Reshaping a nanobody against a bacterial sigma factor

The starting nanobody lays its CDR2 residues Phe52, Phe55 and Ile57 against target helices carrying Leu21, Leu71 and Met75. Its Ser33 and Arg99 engage target Glu18, while Arg101 pairs with target Asp43. Numbering runs sequentially along each chain rather than by an antibody scheme.

The target, an RNA polymerase sigma factor or a domain of one: MASDFGCPDQITTLGETEEVLFKSLKKLKRPYQDVIILRKIKDLTIKETAEILGWKESKVKTTLFRGLDALRKQMEKEGYVNEKR

The starting nanobody: QVQLVESGGGLVQAGGSLRLSCAASGYTSSIFSVGWYRQAPGKERELVAGIFIGFGITYYADSVKGRFTISRDNAKNTVYLQMNSLKPEDTAVYYCAARLRNSKKYRYWGQGTQVTVSS

Predicted starting complex, target first:
Amino acid sequence: MASDFGCPDQITTLGETEEVLFKSLKKLKRPYQDVIILRKIKDLTIKETAEILGWKESKVKTTLFRGLDALRKQMEKEGYVNEKR
Amino acid sequence: QVQLVESGGGLVQAGGSLRLSCAASGYTSSIFSVGWYRQAPGKERELVAGIFIGFGITYYADSVKGRFTISRDNAKNTVYLQMNSLKPEDTAVYYCAARLRNSKKYRYWGQGTQVTVSS
């Protein structure tokens, strides 16, 4: 329901987990941040991302794979992630 | 706008299993994350598990780690919570909630599904 926005925030809410994701993202190397933001937050295609970053599409794919792994590991340091793929 | 419908709840004996489903409709391509929450009578709603769509990253409350698994079916816009080794303390109403990209203030909640675990 629209009225549910603004529910009293509890310490175990989905918002806390999203804060950890974005905090963790900001701790990664710049190329990882850039490719994750463009591909997974802004939902651009591999081709569009390659054009913006000035990379080959293969570099976009490889860097995204490594970046998502780095993000997962960073979130594990902060206590919010299971080991899953 | 997004609408969520939970299903799969019921009565089960301790040690049993249930699989909950959270079916999403509407602008589902904008879903950023889906979480499962539960609320027992007289208690506050608590996070159980969640998934960041597109990232392949899942998370679990300590009380359910190793027993519950969250997953999704891309083709059906459905997120599942597989609950194994159920305990009486897992008894609660289970809700799914979604947050959309670019909507930090809004979470969309389902109506809930009852899970009751008897000893």

All structures and binding effects here are model predictions, and experiments might disagree. Each mutant is built on, and compared with, the best so far, called the working design.

Q: Gly35 grazes target Leu14, while Phe52 and Phe55 flank target Leu21. How do Gly35Asn, Phe52Leu and Phe55Tyr affect binding?

A: Predicted binding falls sharply. No reliable pose emerges, so no single mutation can be blamed.

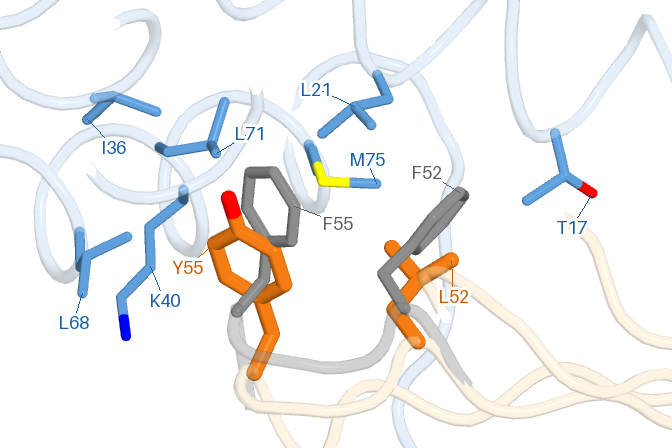
Phe55Tyr and Phe52Leu near target Leu21 and Leu71, with old side chains gray, new ones orange and target residues blue. These views use one predicted model apiece and draw its polar contacts as dashes; the text follows the consensus of the predictions, so the two can differ.

Q: Gly54 and Thr58 make backbone hydrogen bonds to target Lys40 and Asn82, and Arg107 contacts target Leu14. Are Gly54Ala, Thr58Gly and Arg107Lys likely to hurt?

A: No, predicted binding stays about the same. Those contacts fade, but Phe55 reaches target Ile36 and Ile41 in a shifted pose, perhaps compensating. The working design stays.

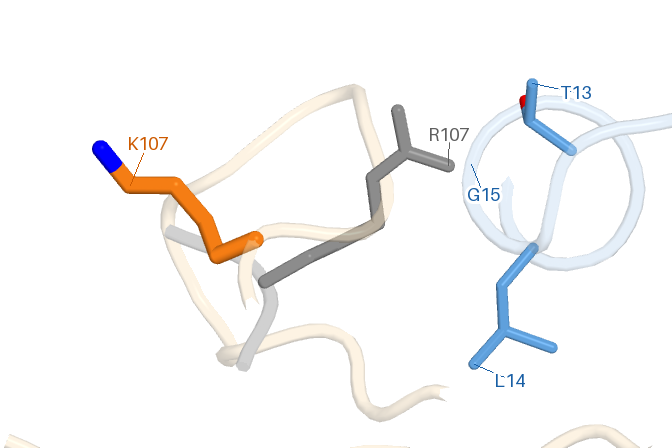
Arg107Lys near target Thr13, Leu14 and Gly15.

Q: Ser33 and Arg99 hold target Glu18, Lys105 brushes target Gly6, and Tyr106 meets target Phe5. Would skipping Ser33Trp, Arg99Ser, Lys105Arg and Tyr106Lys mean missing a better binder?

A: No, predicted binding is similar, and the mutant is set aside. New backbone bonds to target Arg72 and Glu83 may offset the lost Glu18 bonds.

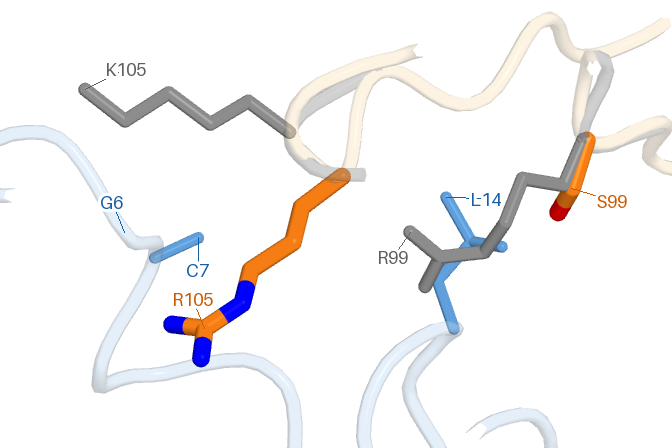
Lys105Arg and Arg99Ser near target Gly6 and Leu14, with the old binder overlaid on the new pose.

Q: Phe52 and Tyr59 rest on target Thr17, and Gly54 bonds to target Lys40. Does binding survive Phe52Arg, Gly54Pro and Tyr59Leu?

A: No, it is predicted to weaken greatly, with no dependable pose. A charge beside target Leu21 or a proline-constrained loop could be responsible.

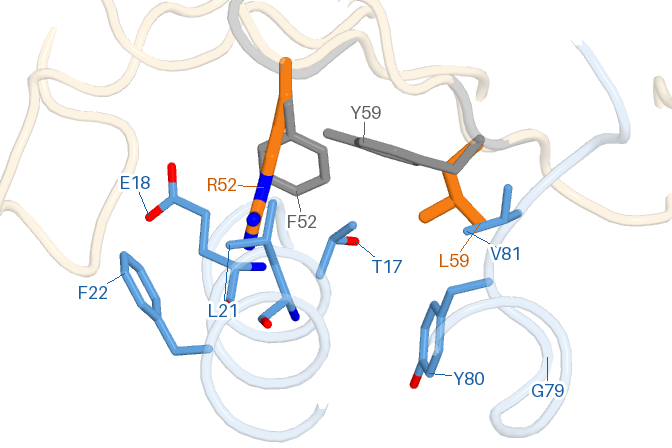
Phe52Arg and Tyr59Leu near target Thr17 and Leu21, overlaid on the earlier pose.

Q: Ile57 nestles against target Leu71, Arg72 and Met75. What does Ile57Leu do?

A: Predicted binding decreases, and the pose becomes uncertain. Leucine is equally greasy but branches differently, so shape probably matters here.

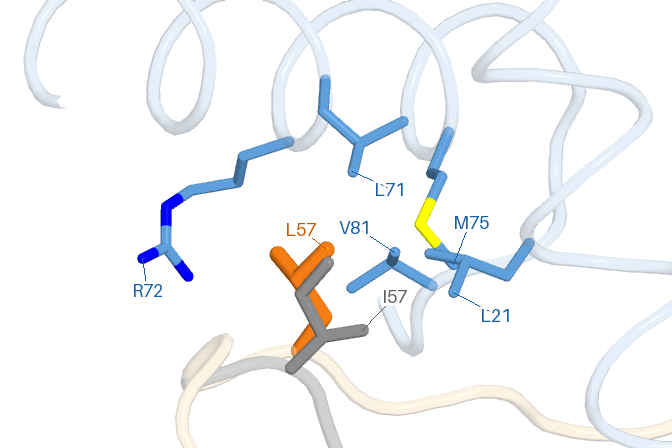
Ile57Leu near target Leu71, Arg72 and Met75.

Q: Phe32 touches target Phe22, Thr58 bonds to target Asn82, and Tyr106 meets target Phe5. Would Phe32Tyr, Thr58Leu and Tyr106Met hurt?

A: No, they are predicted to help, and all enter the working design. In a shifted pose, Tyr32 hydrogen-bonds to target Glu18, and Leu58 lies along target residues 81 to 83. The backbones of Leu58 and Gly56 pair with target Val81 and Glu83, plausibly anchoring CDR2.

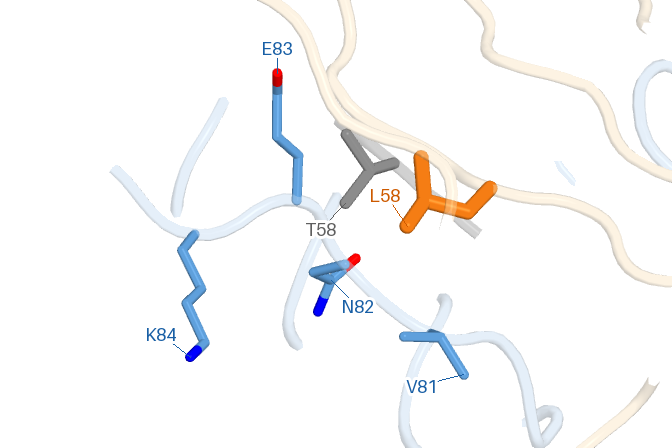
Thr58Leu beside target Val81, Asn82 and Glu83.

Q: Phe55 sits among target Leu21, Ile41 and Leu71, Lys104 has no steady partner, and Met106 skims target Phe5 and Leu14. Are Phe55Tyr, Lys104Leu and Met106Lys worth keeping?

A: No, predicted binding collapses without a trustworthy pose. Both mutants carrying Tyr55 fare badly, suggesting its hydroxyl suits this oily pocket poorly, though neither isolates it.

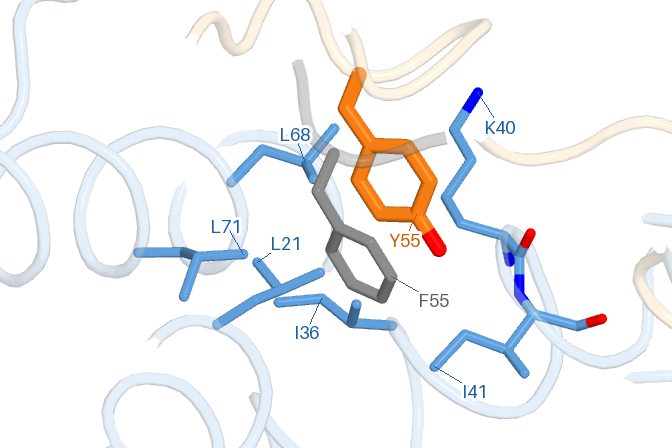
Phe55Tyr among target Leu21, Ile41 and Leu71.

Q: Tyr32 hydrogen-bonds to target Glu18. Does binding come through Tyr32Phe intact?

A: No, it weakens in the model. The ring still touches Glu18, but the hydrogen bond is gone, so the hydroxyl seems useful in this background.

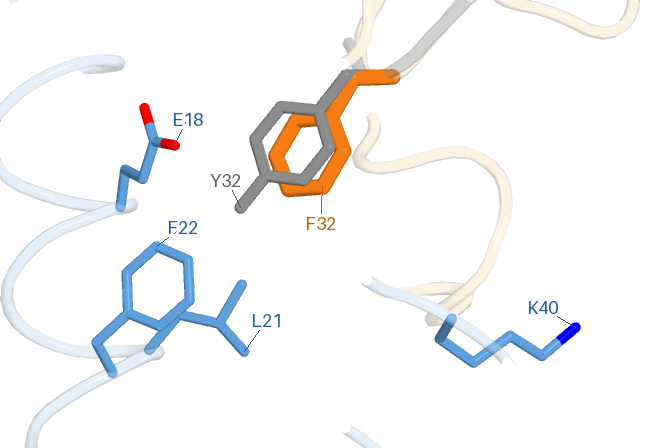
Tyr32Phe near target Glu18 and Phe22.

Q: Ser29 grazes target Asp43, Gly56 and Leu58 pair with the target's Glu83 and Val81 backbone, and Arg99 salt-bridges target Glu18. What is the impact of Ser29Gly, Gly56Ala, Leu58Trp and Arg99Asn?

A: Predicted binding drops steeply. The pose moves and both backbone pairings vanish, a likely cause, although Trp58 still touches target Glu83 and Lys84.

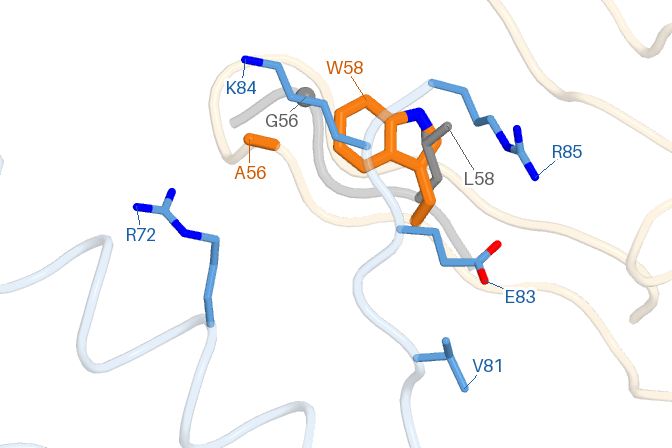
Leu58Trp and Gly56Ala near target Val81 and Glu83, with the old binder overlaid on the new pose.

Q: Ser33 now only brushes target Leu14. Is Ser33Ile likely to do harm?

A: No, predicted binding improves greatly, and the working design takes it. Ile33 leans on target Glu18, while framework Tyr37 gains packing and a backbone-directed hydrogen bond at target Leu14. This reseating may explain the gain.

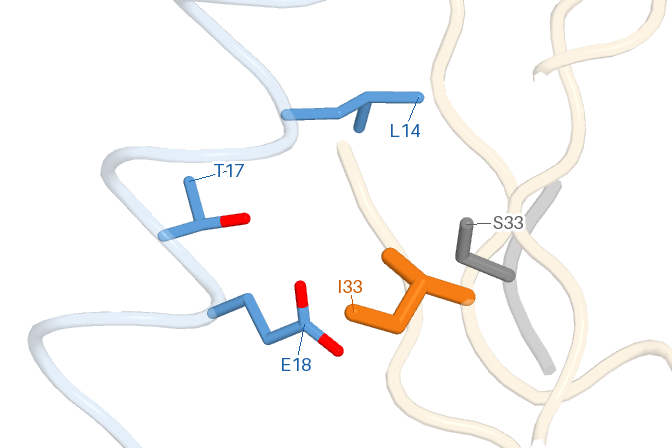
Ser33Ile near target Leu14, Thr17 and Glu18.

Q: Ile33 lies against target Glu18. Would passing over Ile33Glu cost us a better binder?

A: No, predicted binding is far weaker. Two negative charges now sit close together and probably repel, and Tyr37 loses its hydrogen bond to the target.

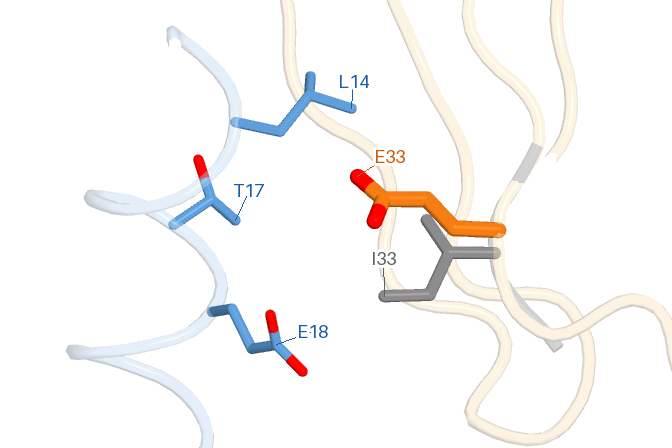
Ile33Glu near target Leu14, Thr17 and Glu18.

Q: Tyr59 rests on target Tyr80. Does binding survive Tyr59Met?

A: No, the model predicts a large loss. Met59 still reaches Tyr80, but the pose shifts and Tyr37 releases target Leu14. A rigid ring may brace the interface better than a flexible chain.

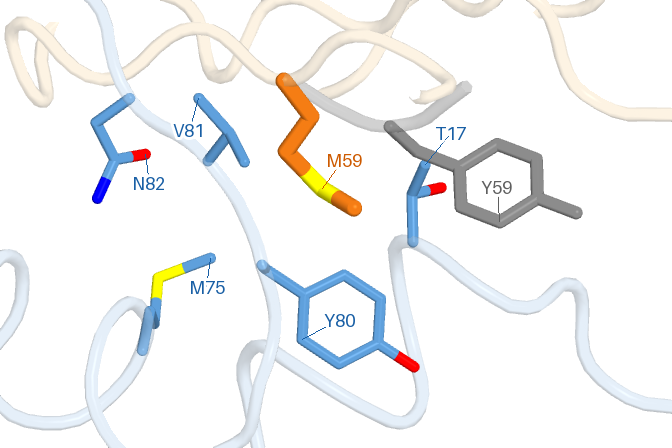
Tyr59Met near target Thr17, Met75 and Tyr80.

Q: Tyr32 bonds to target Glu18, Ile51 grazes target Glu83, Gly56 pairs with that residue's backbone, and Tyr59 touches target Tyr80. What follows from Tyr32Phe, Ile51Lys, Gly56Arg and Tyr59Phe?

A: Predicted binding increases, and all four carry forward. Lys51 salt-bridges Glu83, and Arg56 keeps the backbone pairing and adds a hydrogen bond, despite the like charge of target Arg72 nearby. Phe59 adds target Ile11. Phe32 now reaches target Leu21, Phe22 and Ile41, so either context changes its value or the other mutations cover its cost.

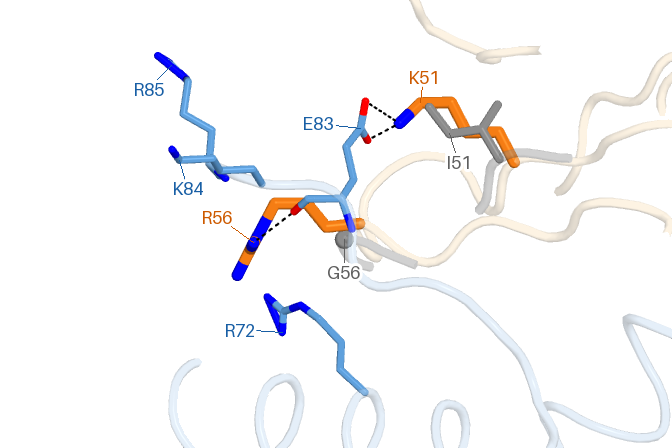
Gly56Arg and Ile51Lys near target Arg72, Glu83 and Arg85.

Q: Ile57 contacts target Leu71, Arg72, Met75 and Tyr80. Is Ile57Met likely to hurt?

A: Yes, predicted binding declines. Met57 trades Leu71 for target Val81 and Asn82, again suggesting that isoleucine's shape fits best.

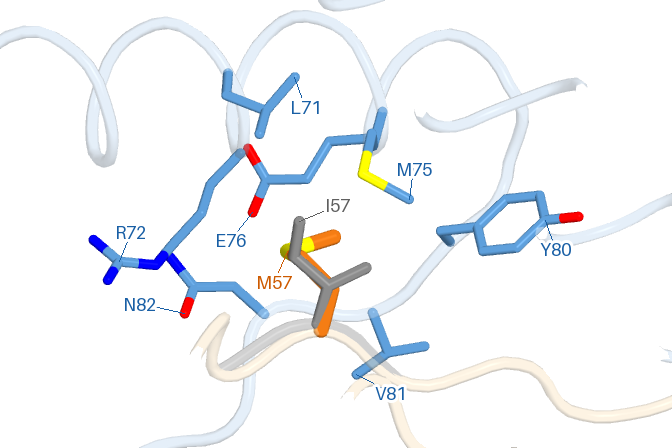
Ile57Met near target Leu71, Met75 and Val81.

Q: Lys51 pairs with target Glu83, Gly54 bonds to target Lys40, and Ile57 and Phe59 share target Tyr80. Do Lys51Pro, Gly54Phe, Ile57Val and Phe59Ile deserve a place?

A: No, predicted binding plunges and no convincing pose remains. Losing the salt bridge, crowding the loop or trimming hydrophobic side chains could each contribute.

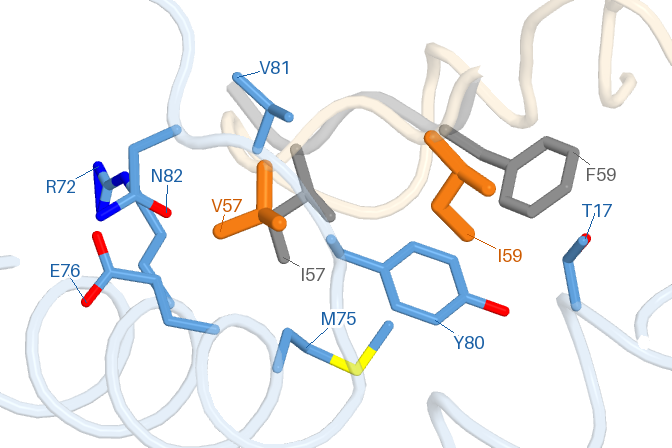
Ile57Val and Phe59Ile near target Met75 and Tyr80, overlaid on the earlier pose.

Q: Ile33 touches target Glu18, Arg99 salt-bridges it, and Arg107 skims target Thr13. Does binding withstand Ile33Ser, Arg99Asn and Arg107Ser?

A: Yes, and it is predicted to improve, making this the working design. Ser33 and Asn99 both hydrogen-bond to Glu18, and framework Leu47 pairs with the backbone of target Thr12. Serine's value may therefore depend on its neighbours and the pose.

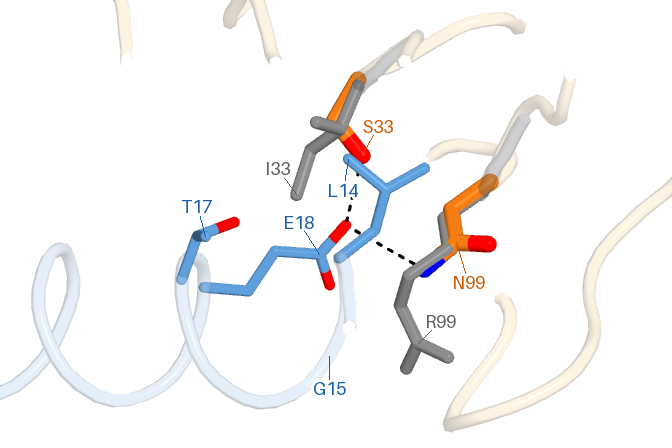
Arg99Asn and Ile33Ser near target Leu14 and Glu18.

Q: Phe52 covers target Thr17, Glu18, Leu21 and Tyr80, Ile57 meets target Met75, and Leu58 pairs with target Val81. How do Phe52Val, Ile57Leu and Leu58Glu change binding?

A: Predicted binding decreases sharply. Val52 retains only Leu21, Glu58 loses the backbone pairing, and Lys51 lets go of target Glu83. The damage is probably shared.

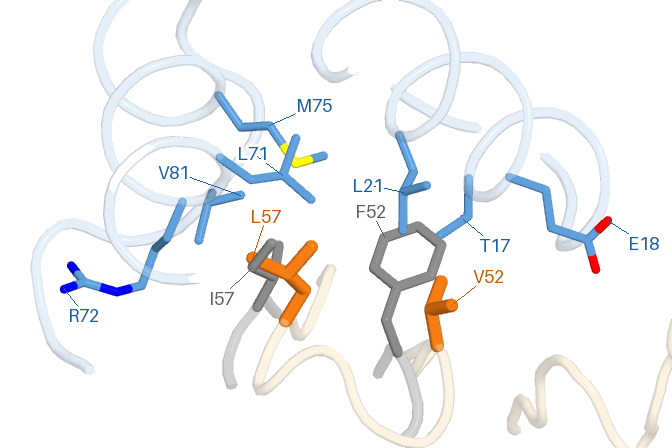
Ile57Leu and Phe52Val near target Leu21, Leu71 and Met75.

Q: Arg56 bonds to target Glu83, Phe59 contacts target Ile11, Thr17 and Tyr80, and Ala97 grazes target Leu14. Might Arg56His, Phe59Ile and Ala97Val hurt?

A: Yes, badly, by prediction. With no credible pose the cause is unclear, though every mutant lacking a ring at 59 has done poorly.

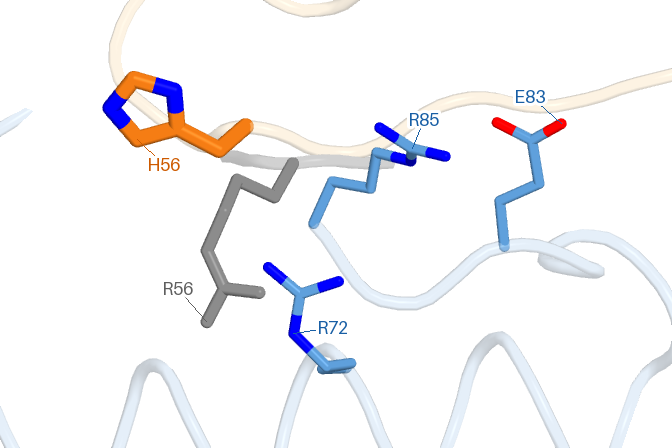
Arg56His near target Arg72, Glu83 and Arg85.

Q: Phe32 touches target Leu21, Phe22 and Ile41, while Lys51 and Leu58 hold target Glu83 and Val81. Would leaving out Phe32Asn, Lys51His and Leu58Lys forfeit a better binder?

A: No, predicted binding is much weaker, and the pose is unresolved. Swapping two hydrophobic side chains for polar ones while weakening a positive charge plausibly explains it.

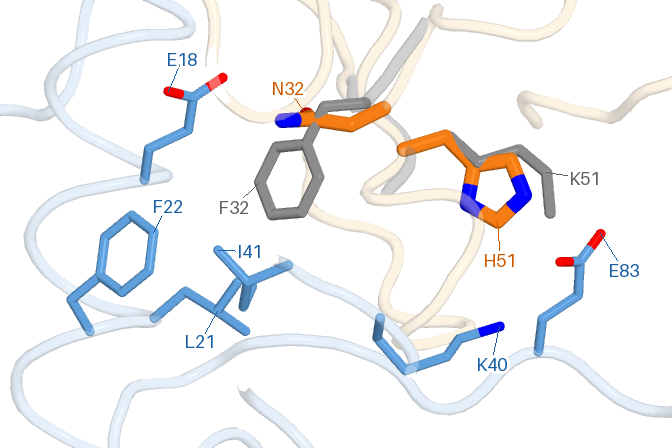
Phe32Asn and Lys51His near target Phe22 and Glu83, overlaid on the earlier pose.

The best design overall is the one completed by Ile33Ser, Arg99Asn and Arg107Ser. It is predicted to bind far better than the start, with a confidently modelled interface. Its net mutations are Ile51Lys, Gly56Arg, Thr58Leu, Tyr59Phe, Arg99Asn, Tyr106Met and Arg107Ser.

Its sequence: QVQLVESGGGLVQAGGSLRLSCAASGYTSSIFSVGWYRQAPGKERELVAGKFIGFRILFYADSVKGRFTISRDNAKNTVYLQMNSLKPEDTAVYYCAANLRNSKKMSYWGQGTQVTVSS

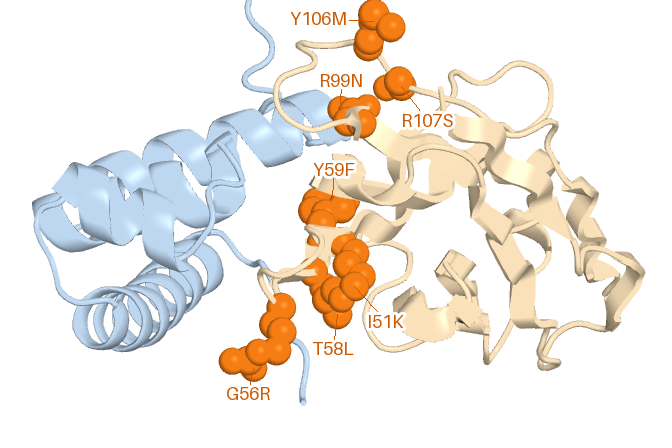
The final complex, with the target pale blue, the binder pale orange and side chains differing from the start as orange spheres.

For this target, the predictions favor a hydrophobic CDR2: phenylalanine at 52 and 55 around target Leu21, isoleucine at 57 against target Leu71 and Met75, and an aromatic ring at 59 on target Tyr80. The evidence is most direct at 57 and 59, which were mutated alone. They also favor a ring at 32, and backbone pairing from Arg56 and Leu58 to the target's Val81 to Glu83 loop.

Around that core, the preferred design offers Lys51 to target Glu83, Arg101 to target Asp43, and neutral hydrogen-bond donors at 33 and 99 to target Glu18, although isoleucine at 33 also served well. Framework Tyr37 and Leu47 cover target Leu14. The predictions argue against a negative charge at 33, leucine or methionine at 57, methionine at 59 and, less certainly, smaller or more polar replacements for Phe52 and Phe55.